A surface of acidic helices edged by glycine-containing loops poses a mixed chemical problem: a binder has to accommodate carboxylates, small nonpolar side chains and exposed backbone together. Here that surface belonged to a VOC family protein from Mesorhizobium, possibly a single domain of it, and the binder was an antibody Fv, numbered sequentially along each chain. Nothing was measured in the laboratory; all structures and effects on binding were predicted by computation.

Target: MNDRPAFAVAFNHVGIGVADIDAAIAWYCDILGMRLISGPVEVSNDRQAQNVLGSRFGKMRQAHLSSINGIGIEFFQSIEPPFERRDDAVEFWKSGVFHICVTHPDVEELADRIVASGGALLSAVWDERGGDPNYKMCYCRDPFGTVIEIYSHSYELLQGHR

Starting Fv: VH: EVQLQQSGAELVKPGASVKLSCKASGYDFTLGAMHWVKQRPGQGLEWIGLIVPRRGITYYNEKFKTRATLTVDKSSSTAYMQLSSLTSEDSAVYYCARFSYEPDVGYNFVWGTGTTVTVSS VL: QIVLTQSPALMAASPGEKVTITCSVSSSERKVILHWYQQKSETSPKPWIYGTSTLASGVPIRFSGSGSGTSYSLTISSLEAEDAATYYCQQLTYYSLTFGGGTKLEIK

Structure prediction before any mutation:
Amino acid sequence: MNDRPAFAVAFNHVGIGVADIDAAIAWYCDILGMRLISGPVEVSNDRQAQNVLGSRFGKMRQAHLSSINGIGIEFFQSIEPPFERRDDAVEFWKSGVFHICVTHPDVEELADRIVASGGALLSAVWDERGGDPNYKMCYCRDPFGTVIEIYSHSYELLQGHR
Amino acid sequence: EVQLQQSGAELVKPGASVKLSCKASGYDFTLGAMHWVKQRPGQGLEWIGLIVPRRGITYYNEKFKTRATLTVDKSSSTAYMQLSSLTSEDSAVYYCARFSYEPDVGYNFVWGTGTTVTVSS
Amino acid sequence: QIVLTQSPALMAASPGEKVTITCSVSSSERKVILHWYQQKSETSPKPWIYGTSTLASGVPIRFSGSGSGTSYSLTISSLEAEDAATYYCQQLTYYSLTFGGGTKLEIK
């Protein structure tokens, strides 16, 4: 009857590989309103980093950003080995994380800002609750290839209805 | 696939206005921004501005802000650029362009066919 | 405003030579995503290199791109006659778009 863990986890952050960490930091701060916490710093020839990132790791630049509710994004720019972009297509049938989601009270305004700043829309802005205009969502892509979903409300409010 | 078909050549007098069109096909016109770019003969590329068709939000290069007006007609998937108070400096080819990132191909930047504007007294 | 400065403005090279064209970004205030175009006479610009180093579809592998921060380059490992064209760098961020002044590449 009590097979559950004593303490549940809370989501903390996501790591994202990018070709140009300085451009990514600037865009996420200016467009998404994130705040740079630390970095970018160069990390090289570190055994602990090799244990996490694999034996090919030689050198990278790393930075840490925070959203307004304390959930982080960790940017990685691989230098050694050279950065390689994954397939430019969304391939949802392949394993792994394929998008992140942010909450913003004006989904349409943020979607337009993403488009105007070098990103793109992947979907229209739609009403998640069948015509209730207060509950909106949209899929976008940032200028670096990351799929960003925008929700008008918390995950539970948008997806917990039925 | 994605195609941007522009209106034909224009011959106009100094001081007049011109309105150029750019008809988009092969994608959902409301999902990306449309840019306009000027190129004078033998010269480089100069950005005029962009419009986000979904709500008509515009951003302009400061050099063109007082003379250029970008609009769209979503029902015909057509973008327009109107340029007023024409001078000989405005004699150029004008391009519309879509700078986008597609799910299946990644970056996909497409330029229109171009419209030549000649300002002649 | 971000200014892209290309160097050289004009160059000539012989078939088989290695060619390097540079694009400098005027300010470290804002970082950019840099793209490259090839343009031949009487035609619209063609996307050539996306996002610093990703070749557009159909671009020969003798082309490569590199750079970061304020300094970017386009390299042709072995020049061919068909590569004669004007090359432009482009940035596309922050509600604005700018182009470099162009590099005209001629065959000797």
């Amino acid at each position: 009857m009590n097979d559950r863990p004593a303490f549940a986890v809370a989501f903390n952050h996501v790591g994202i590989g990018v070709a140009d960490i300085d451009a990514a930091i600037a865009w996420y701060c200016d467009i998404l309103g994130m705040r740079l916490i630390s970095g970018p710093v160069e990390v090289s020839n570190d055994r602990q980093a090799q244990n996490v990132l694999g034996s090919r790791f030689g050198k990278m630049r790393q930075a840490h950003l925070s959203s307004i509710n304390g959930i982080g994004i960790e940017f990685f720019q691989s230098i050694e080995p050279p950065f390689e972009r994954r397939d430019d297509a969304v391939e949802f049938w392949k394993s792994g994380v394929f998008h992140i989601c942010v909450t913003h009270p004006d989904v349409e305004e943020l979607a337009d800002r993403i488009v105007a700043s070098g990103g793109a829309l992947l979907s229209a802005v739609w009403d998640e609750r069948g015509g209730d205009p207060n509950y909106k969502m949209c899929y976008c892509r940032d200028p670096f290839g990351t799929v960003i979903e925008i929700y008008s409300h918390s995950y539970e409010l948008l997806q917990g209805h039925r | 696939e994605v195609q941007l078909q522009q209106s034909g050549a224009e011959l106009v007098k100094p001081g007049a206005s011109v309105k150029l069109s750019c008809k988009a096909s092969g994608y959902d016109f409301t999902l990306g921004a449309m840019h306009w770019v000027k190129q004078r003969p033998g010269q480089g590329l100069e950005w005029i501005g962009l419009i986000v068709p979904r709500r008509g939000i515009t951003y302009y290069n400061e050099k063109f802000k007082t003379r250029a007006t970008l609009t769209v007609d979503k029902s015909s998937s057509t973008a327009y650029m109107q340029l007023s108070s024409l001078t000989s400096e405005d004699s150029a080819v004008y391009y519309c362009a879509r700078f986008s990132y597609e799910p299946d191909v990644g970056y996909n930047f497409v330029w229109g066919t171009g419209t030549t504007v000649t300002v002649s007294s | 405003q971000i200014v892209l400065t290309q160097s050289p403005a004009l160059m000539a090279a012989s078939p088989g030579e290695k060619v390097t064209i540079t694009c400098s970004v005027s300010s470290s205030e804002r970082k950019v995503i840099l793209h490259w175009y090839q343009q031949k006479s009487e035609t619209s610009p063609k996307p050539w290199i996306y996002g610093t180093s990703t070749l557009a579809s159909g671009v020969p592998i003798r082309f490569s791109g590199s750079g970061s921060g304020t300094s970017y380059s386009l390299t042709i490992s072995s020049l061919e006659a068909e590569d004669a064209a004007t090359y432009y760098c482009q940035q596309l961020t922050y509600y604005s778009l700018t182009f470099g002044g162009g590099t005209k590449l001629e065959i000797k």

At the start, the VH CDR-H2 lay against the target helix running from E108 to S117, and CDR-H3 reached the region around target R141. VL contacted the helix carrying target D22 and D30. Each step was compared with the incumbent, the best design up to that point.

The first step, VH T30L + R55Y with VL Y94F + Y95N, scored far below the starting design. The variant could not be placed reliably on the target. Previously, VH T30 had grazed target L121 and VH R55 had formed a salt bridge with target D112. In CDR-L3, VL Y94 had rested on target A26, W27 and D30, and VL Y95 on target I31, R113, A116 and S117. A charge and an aromatic ring were removed together, so the individual costs were unclear.

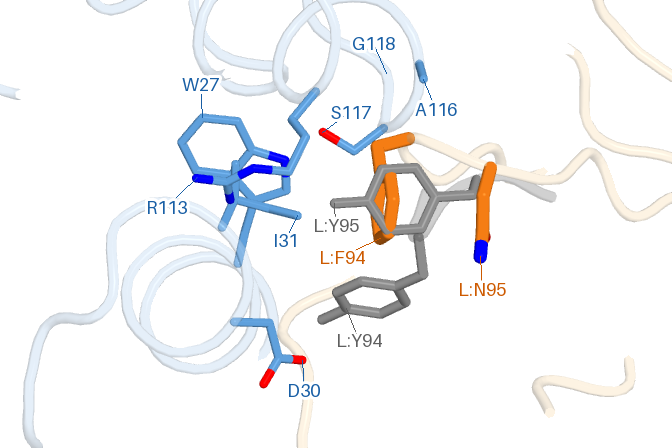
VL Y94F + Y95N laid onto the earlier pose near target W27, D30, I31 and A116, with old side chains gray, new ones orange and the target blue. These views use one predicted model apiece and draw its polar contacts as dashes; the description keeps to bonds found in a majority of the models.

VH R55H alone was strongly disfavored by the calculation, again leaving no dependable pose. This CDR-H2 arginine had lain against target E108 while pairing with D112. Histidine is shorter and mostly neutral, and the earlier tyrosine was also uncharged, suggesting that this acidic patch called for a long cation.

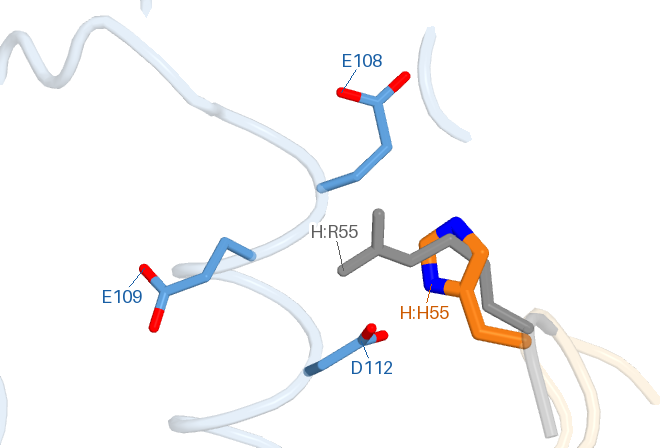
VH R55H beside target E108, E109 and D112.

With VH V105Q, the modelled interface improved, and the variant became the incumbent. Neither residue at this CDR-H3 position contacted the target consistently. Nearby, VH Y107 moved its hydrogen bond from the backbone of target P143 to that of D142, and VH Y101 left target G145. An indirect effect on the loop was plausible, but the contacts did not explain the gain.

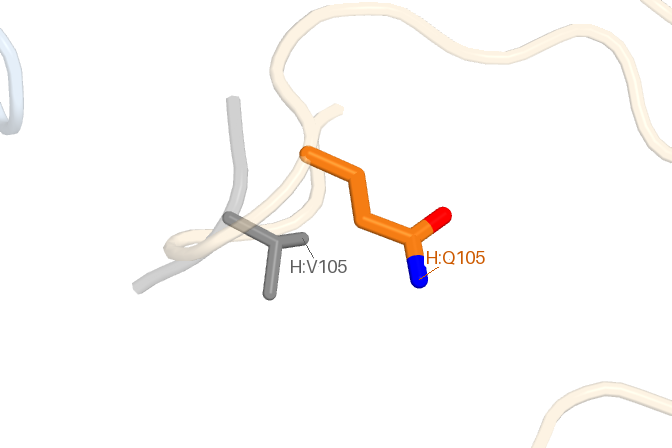
VH V105Q, with no target residue near enough to draw.

VH Y59R reduced predicted binding. The CDR-H2 tyrosine had covered target A116, whereas arginine found no stable partner. VH I57 gained contact with target D112, but VL K31 left target A26 and VL Y95 left target R113. Alanine's methyl group probably suited a ring better than a flexible, charged chain.

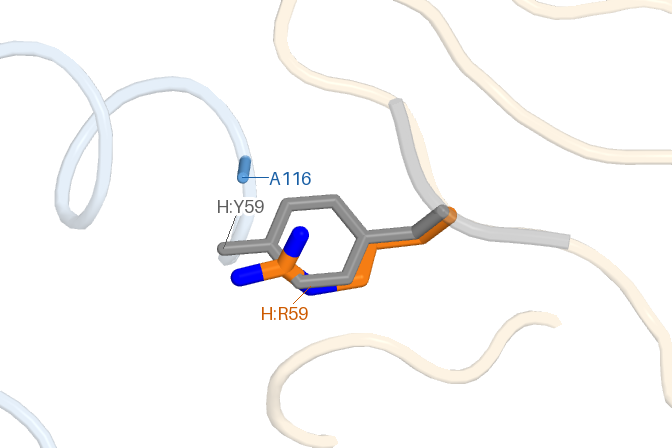
VH Y59R near target A116.

The predicted effect of VH L50V was also negative. Leucine at this CDR-H2 position had touched the same target A116, and valine, one carbon shorter, apparently could not reach it. New contacts elsewhere, including VH A33 with target V115, did not compensate.

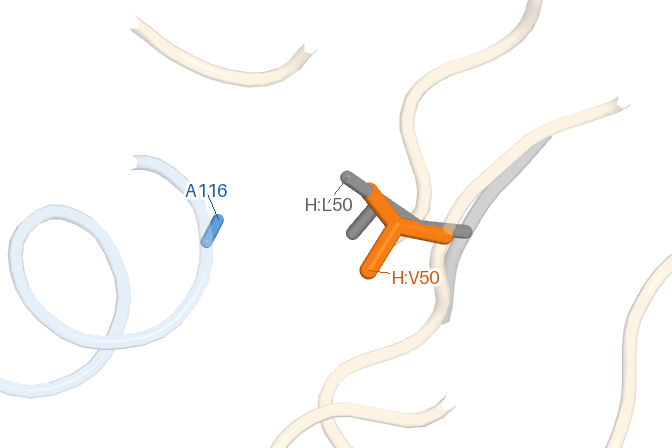
VH L50V near target A116.

VH G32S + L50F + Y59R + F99M scored below the incumbent. VH S32 only brushed target V115, as glycine had, while VH F50 and M99 preserved contact with target A116 and G118, respectively. VH R59 again lacked a partner, and VL Y94 lost its packing and hydrogen bond with target D30. Y59R had been unfavorable alone and may have accounted for the decline, though the other substitutions could have contributed.

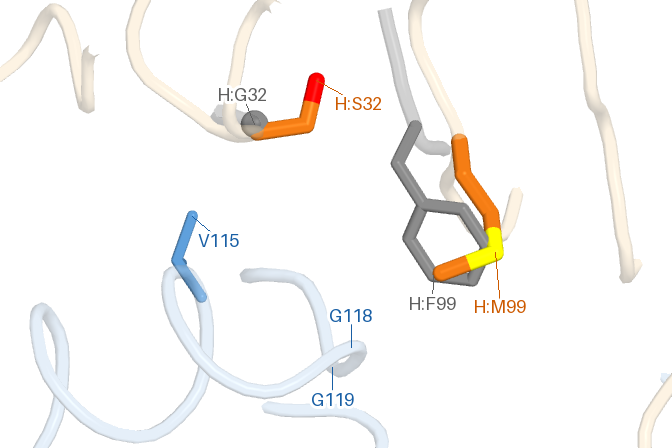
VH G32S + F99M with target V115, G118 and G119.

VL V32E left predicted binding essentially unchanged. Both valine and glutamate at this CDR-L1 position only skimmed target D20 and A23, although VL K31 lost contact with target A26. The added carboxylate was probably too peripheral for repulsion from target D20 to matter.

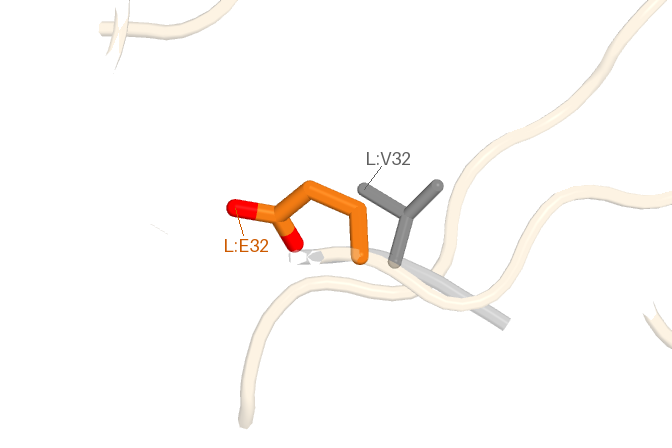
VL V32E, with no target residue within drawing range.

VL I33R was favored by the calculation and became the incumbent. Isoleucine in CDR-L1 had packed against target P143 and F144; arginine instead hydrogen-bonded to the backbone of target G118 and P143. Its long reach and donor groups likely suited the carbonyls of these loops. VL K31 also exchanged packing on target D22 and A26 for a salt bridge with D20, so the benefit may have been distributed.

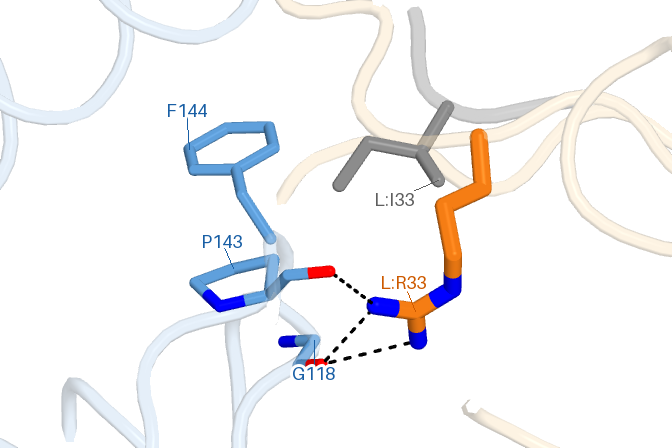
VL I33R among target G118, P143 and F144.

After VH E102D, the modelled interface deteriorated sharply. The CDR-H3 glutamate had made only marginal contact with target R85, and aspartate made none that persisted. Despite some new contacts, VH L31 lost its backbone hydrogen bond with target L121, VH L50 left target A116, and VH R54 lost its salt bridge to target E108. The local contact was too slight to explain this; shortening the side chain may have disturbed the loop and the seating of VH.

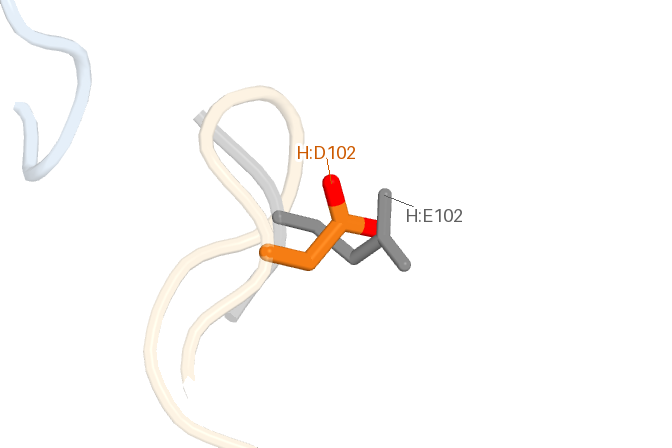
VH E102D, with the old binder laid onto the new pose and no target residue close enough to show.

VH L31S + P103D with VL L92Q + Y94G scored above the incumbent and replaced it, in a shifted pose. In CDR-H1, VH S31 kept the backbone hydrogen bond to target L121 but gave up leucine's packing. VH P103 had made backbone hydrogen bonds with target R85 and D88, whereas aspartate merely approached target D88 and R141. VL L92 had scarcely reached target G118, but glutamine hydrogen-bonded to the backbone of target A116 and packed on S117. VL G94 surrendered the tyrosine's extensive contacts around target W27 and D30.

Elsewhere, VH R55 gained a salt bridge with target E108 and VH Y101 a backbone hydrogen bond with target G118, while VH Y107 lost its bonds to target R141 and D142. The Fv may have settled better around the helix end, but no single substitution could be credited.

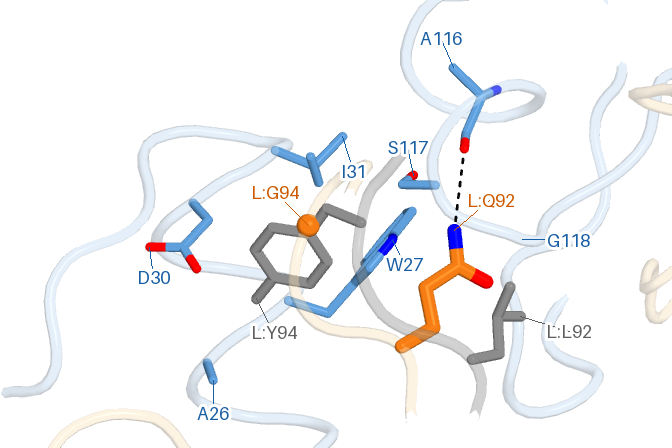
VL L92Q + Y94G near target W27, D30, A116 and S117.

VH F99M on its own had a neutral predicted effect. In the new pose, both side chains at this CDR-H3 position barely reached target G118, so exchanging one hydrophobic group for another probably altered little.

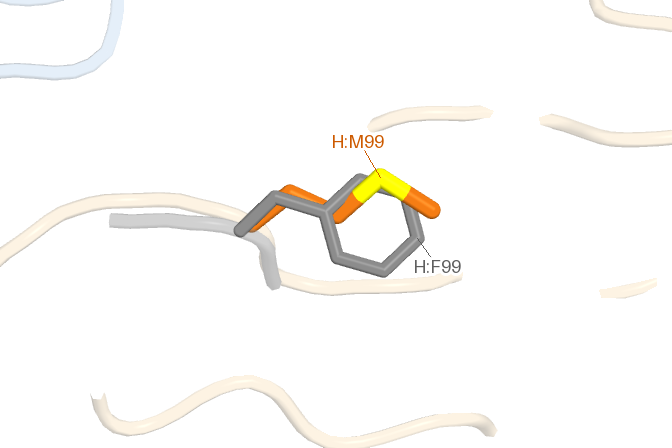
VH F99M, with no target residue near enough to appear.

VL R33Y scored level with the incumbent. Arginine had by then been hydrogen-bonding to the backbone of target S117 and packing on P143 and F144. Tyrosine lost that bond but lay against target D20, A23 and F144. In this pose, ring packing apparently could stand in for the polar contact.

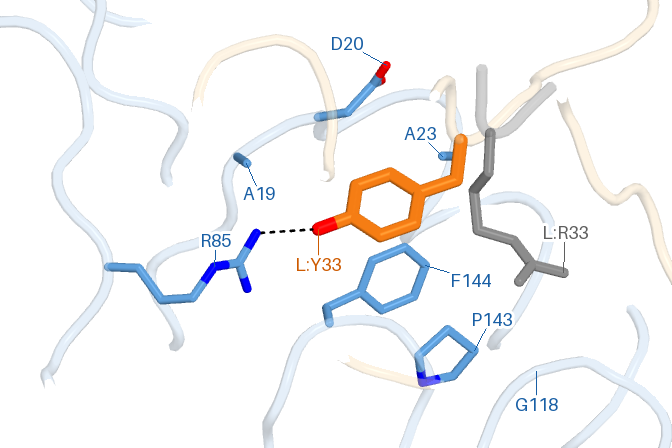
VL R33Y with target D20, A23, P143 and F144.

Predicted binding held steady with VL Y95F. Phenylalanine retained the tyrosine's contacts with target I31, R113, A116 and S117, suggesting that the hydroxyl contributed little.

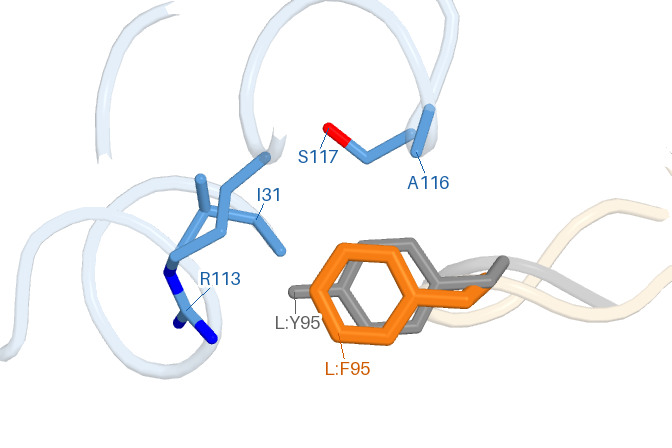
VL Y95F against target I31, R113, A116 and S117.

VH S31I was neither favored nor disfavored by the calculation. Isoleucine kept the backbone hydrogen bond to target L121 and added packing on it. VH E102 gained a salt bridge with target R85, while VH Y101 lost target F144 and G145. The main-chain bond, shared by leucine, serine and isoleucine, seemed more relevant than the side chain.

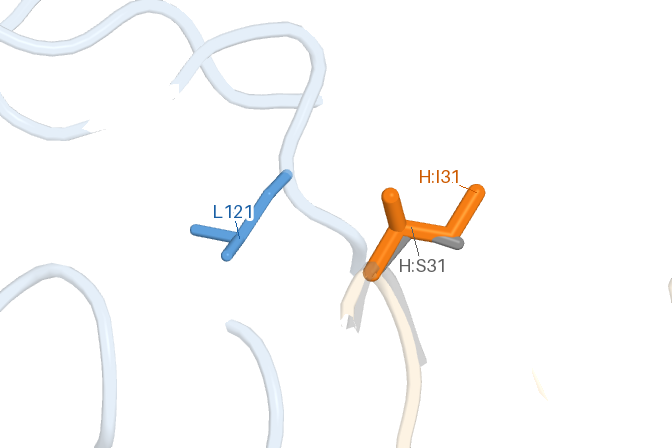
VH S31I beside target L121.

VL Y95W made no appreciable difference to predicted binding. Of the tyrosine's partners, tryptophan kept only target A116. VL T52 gained a hydrogen bond to target D20, while VH D104 came near the like-charged target D87. Covering A116 may have been sufficient, or these shifts may have balanced out.

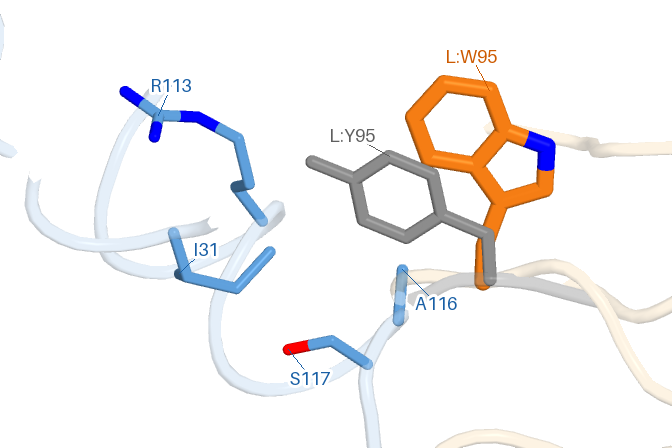
VL Y95W near target I31, R113, A116 and S117.

The best design overall carried VH L31S + P103D + V105Q and VL I33R + L92Q + Y94G. It scored far above the start, with a confidently modelled interface.

Final Fv: VH: EVQLQQSGAELVKPGASVKLSCKASGYDFTSGAMHWVKQRPGQGLEWIGLIVPRRGITYYNEKFKTRATLTVDKSSSTAYMQLSSLTSEDSAVYYCARFSYEDDQGYNFVWGTGTTVTVSS VL: QIVLTQSPALMAASPGEKVTITCSVSSSERKVRLHWYQQKSETSPKPWIYGTSTLASGVPIRFSGSGSGTSYSLTISSLEAEDAATYYCQQQTGYSLTFGGGTKLEIK

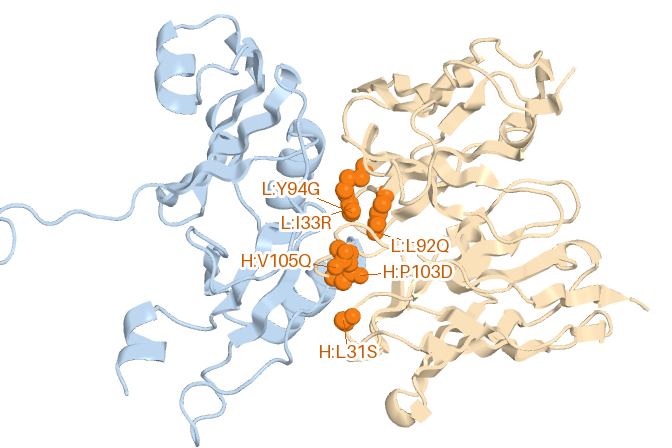
The final complex, with the target pale blue, the Fv pale orange and side chains that differ from the start as orange spheres.

The predictions favored a binder centered on the target helix from E108 to S117. Its acids, E108 and D112, were met by long cations at VH R54 and R55. Target A116 was best covered by nonpolar side chains with enough reach: VH L50, V52 and Y59, plus an aromatic at VL 95. Backbone groups at the helix end and the following loop were met by VL Q92, by VL R33 (where tyrosine did as well), and by the main chain of VH 31 and Y101, whose ring lay on target P143 and F144. In CDR-H3, the calculation preferred glutamine to valine at VH 105. The substitutions to avoid were histidine at VH 55, arginine at VH 59, and shortening VH L50 or E102, even though that glutamate had hardly touched the target.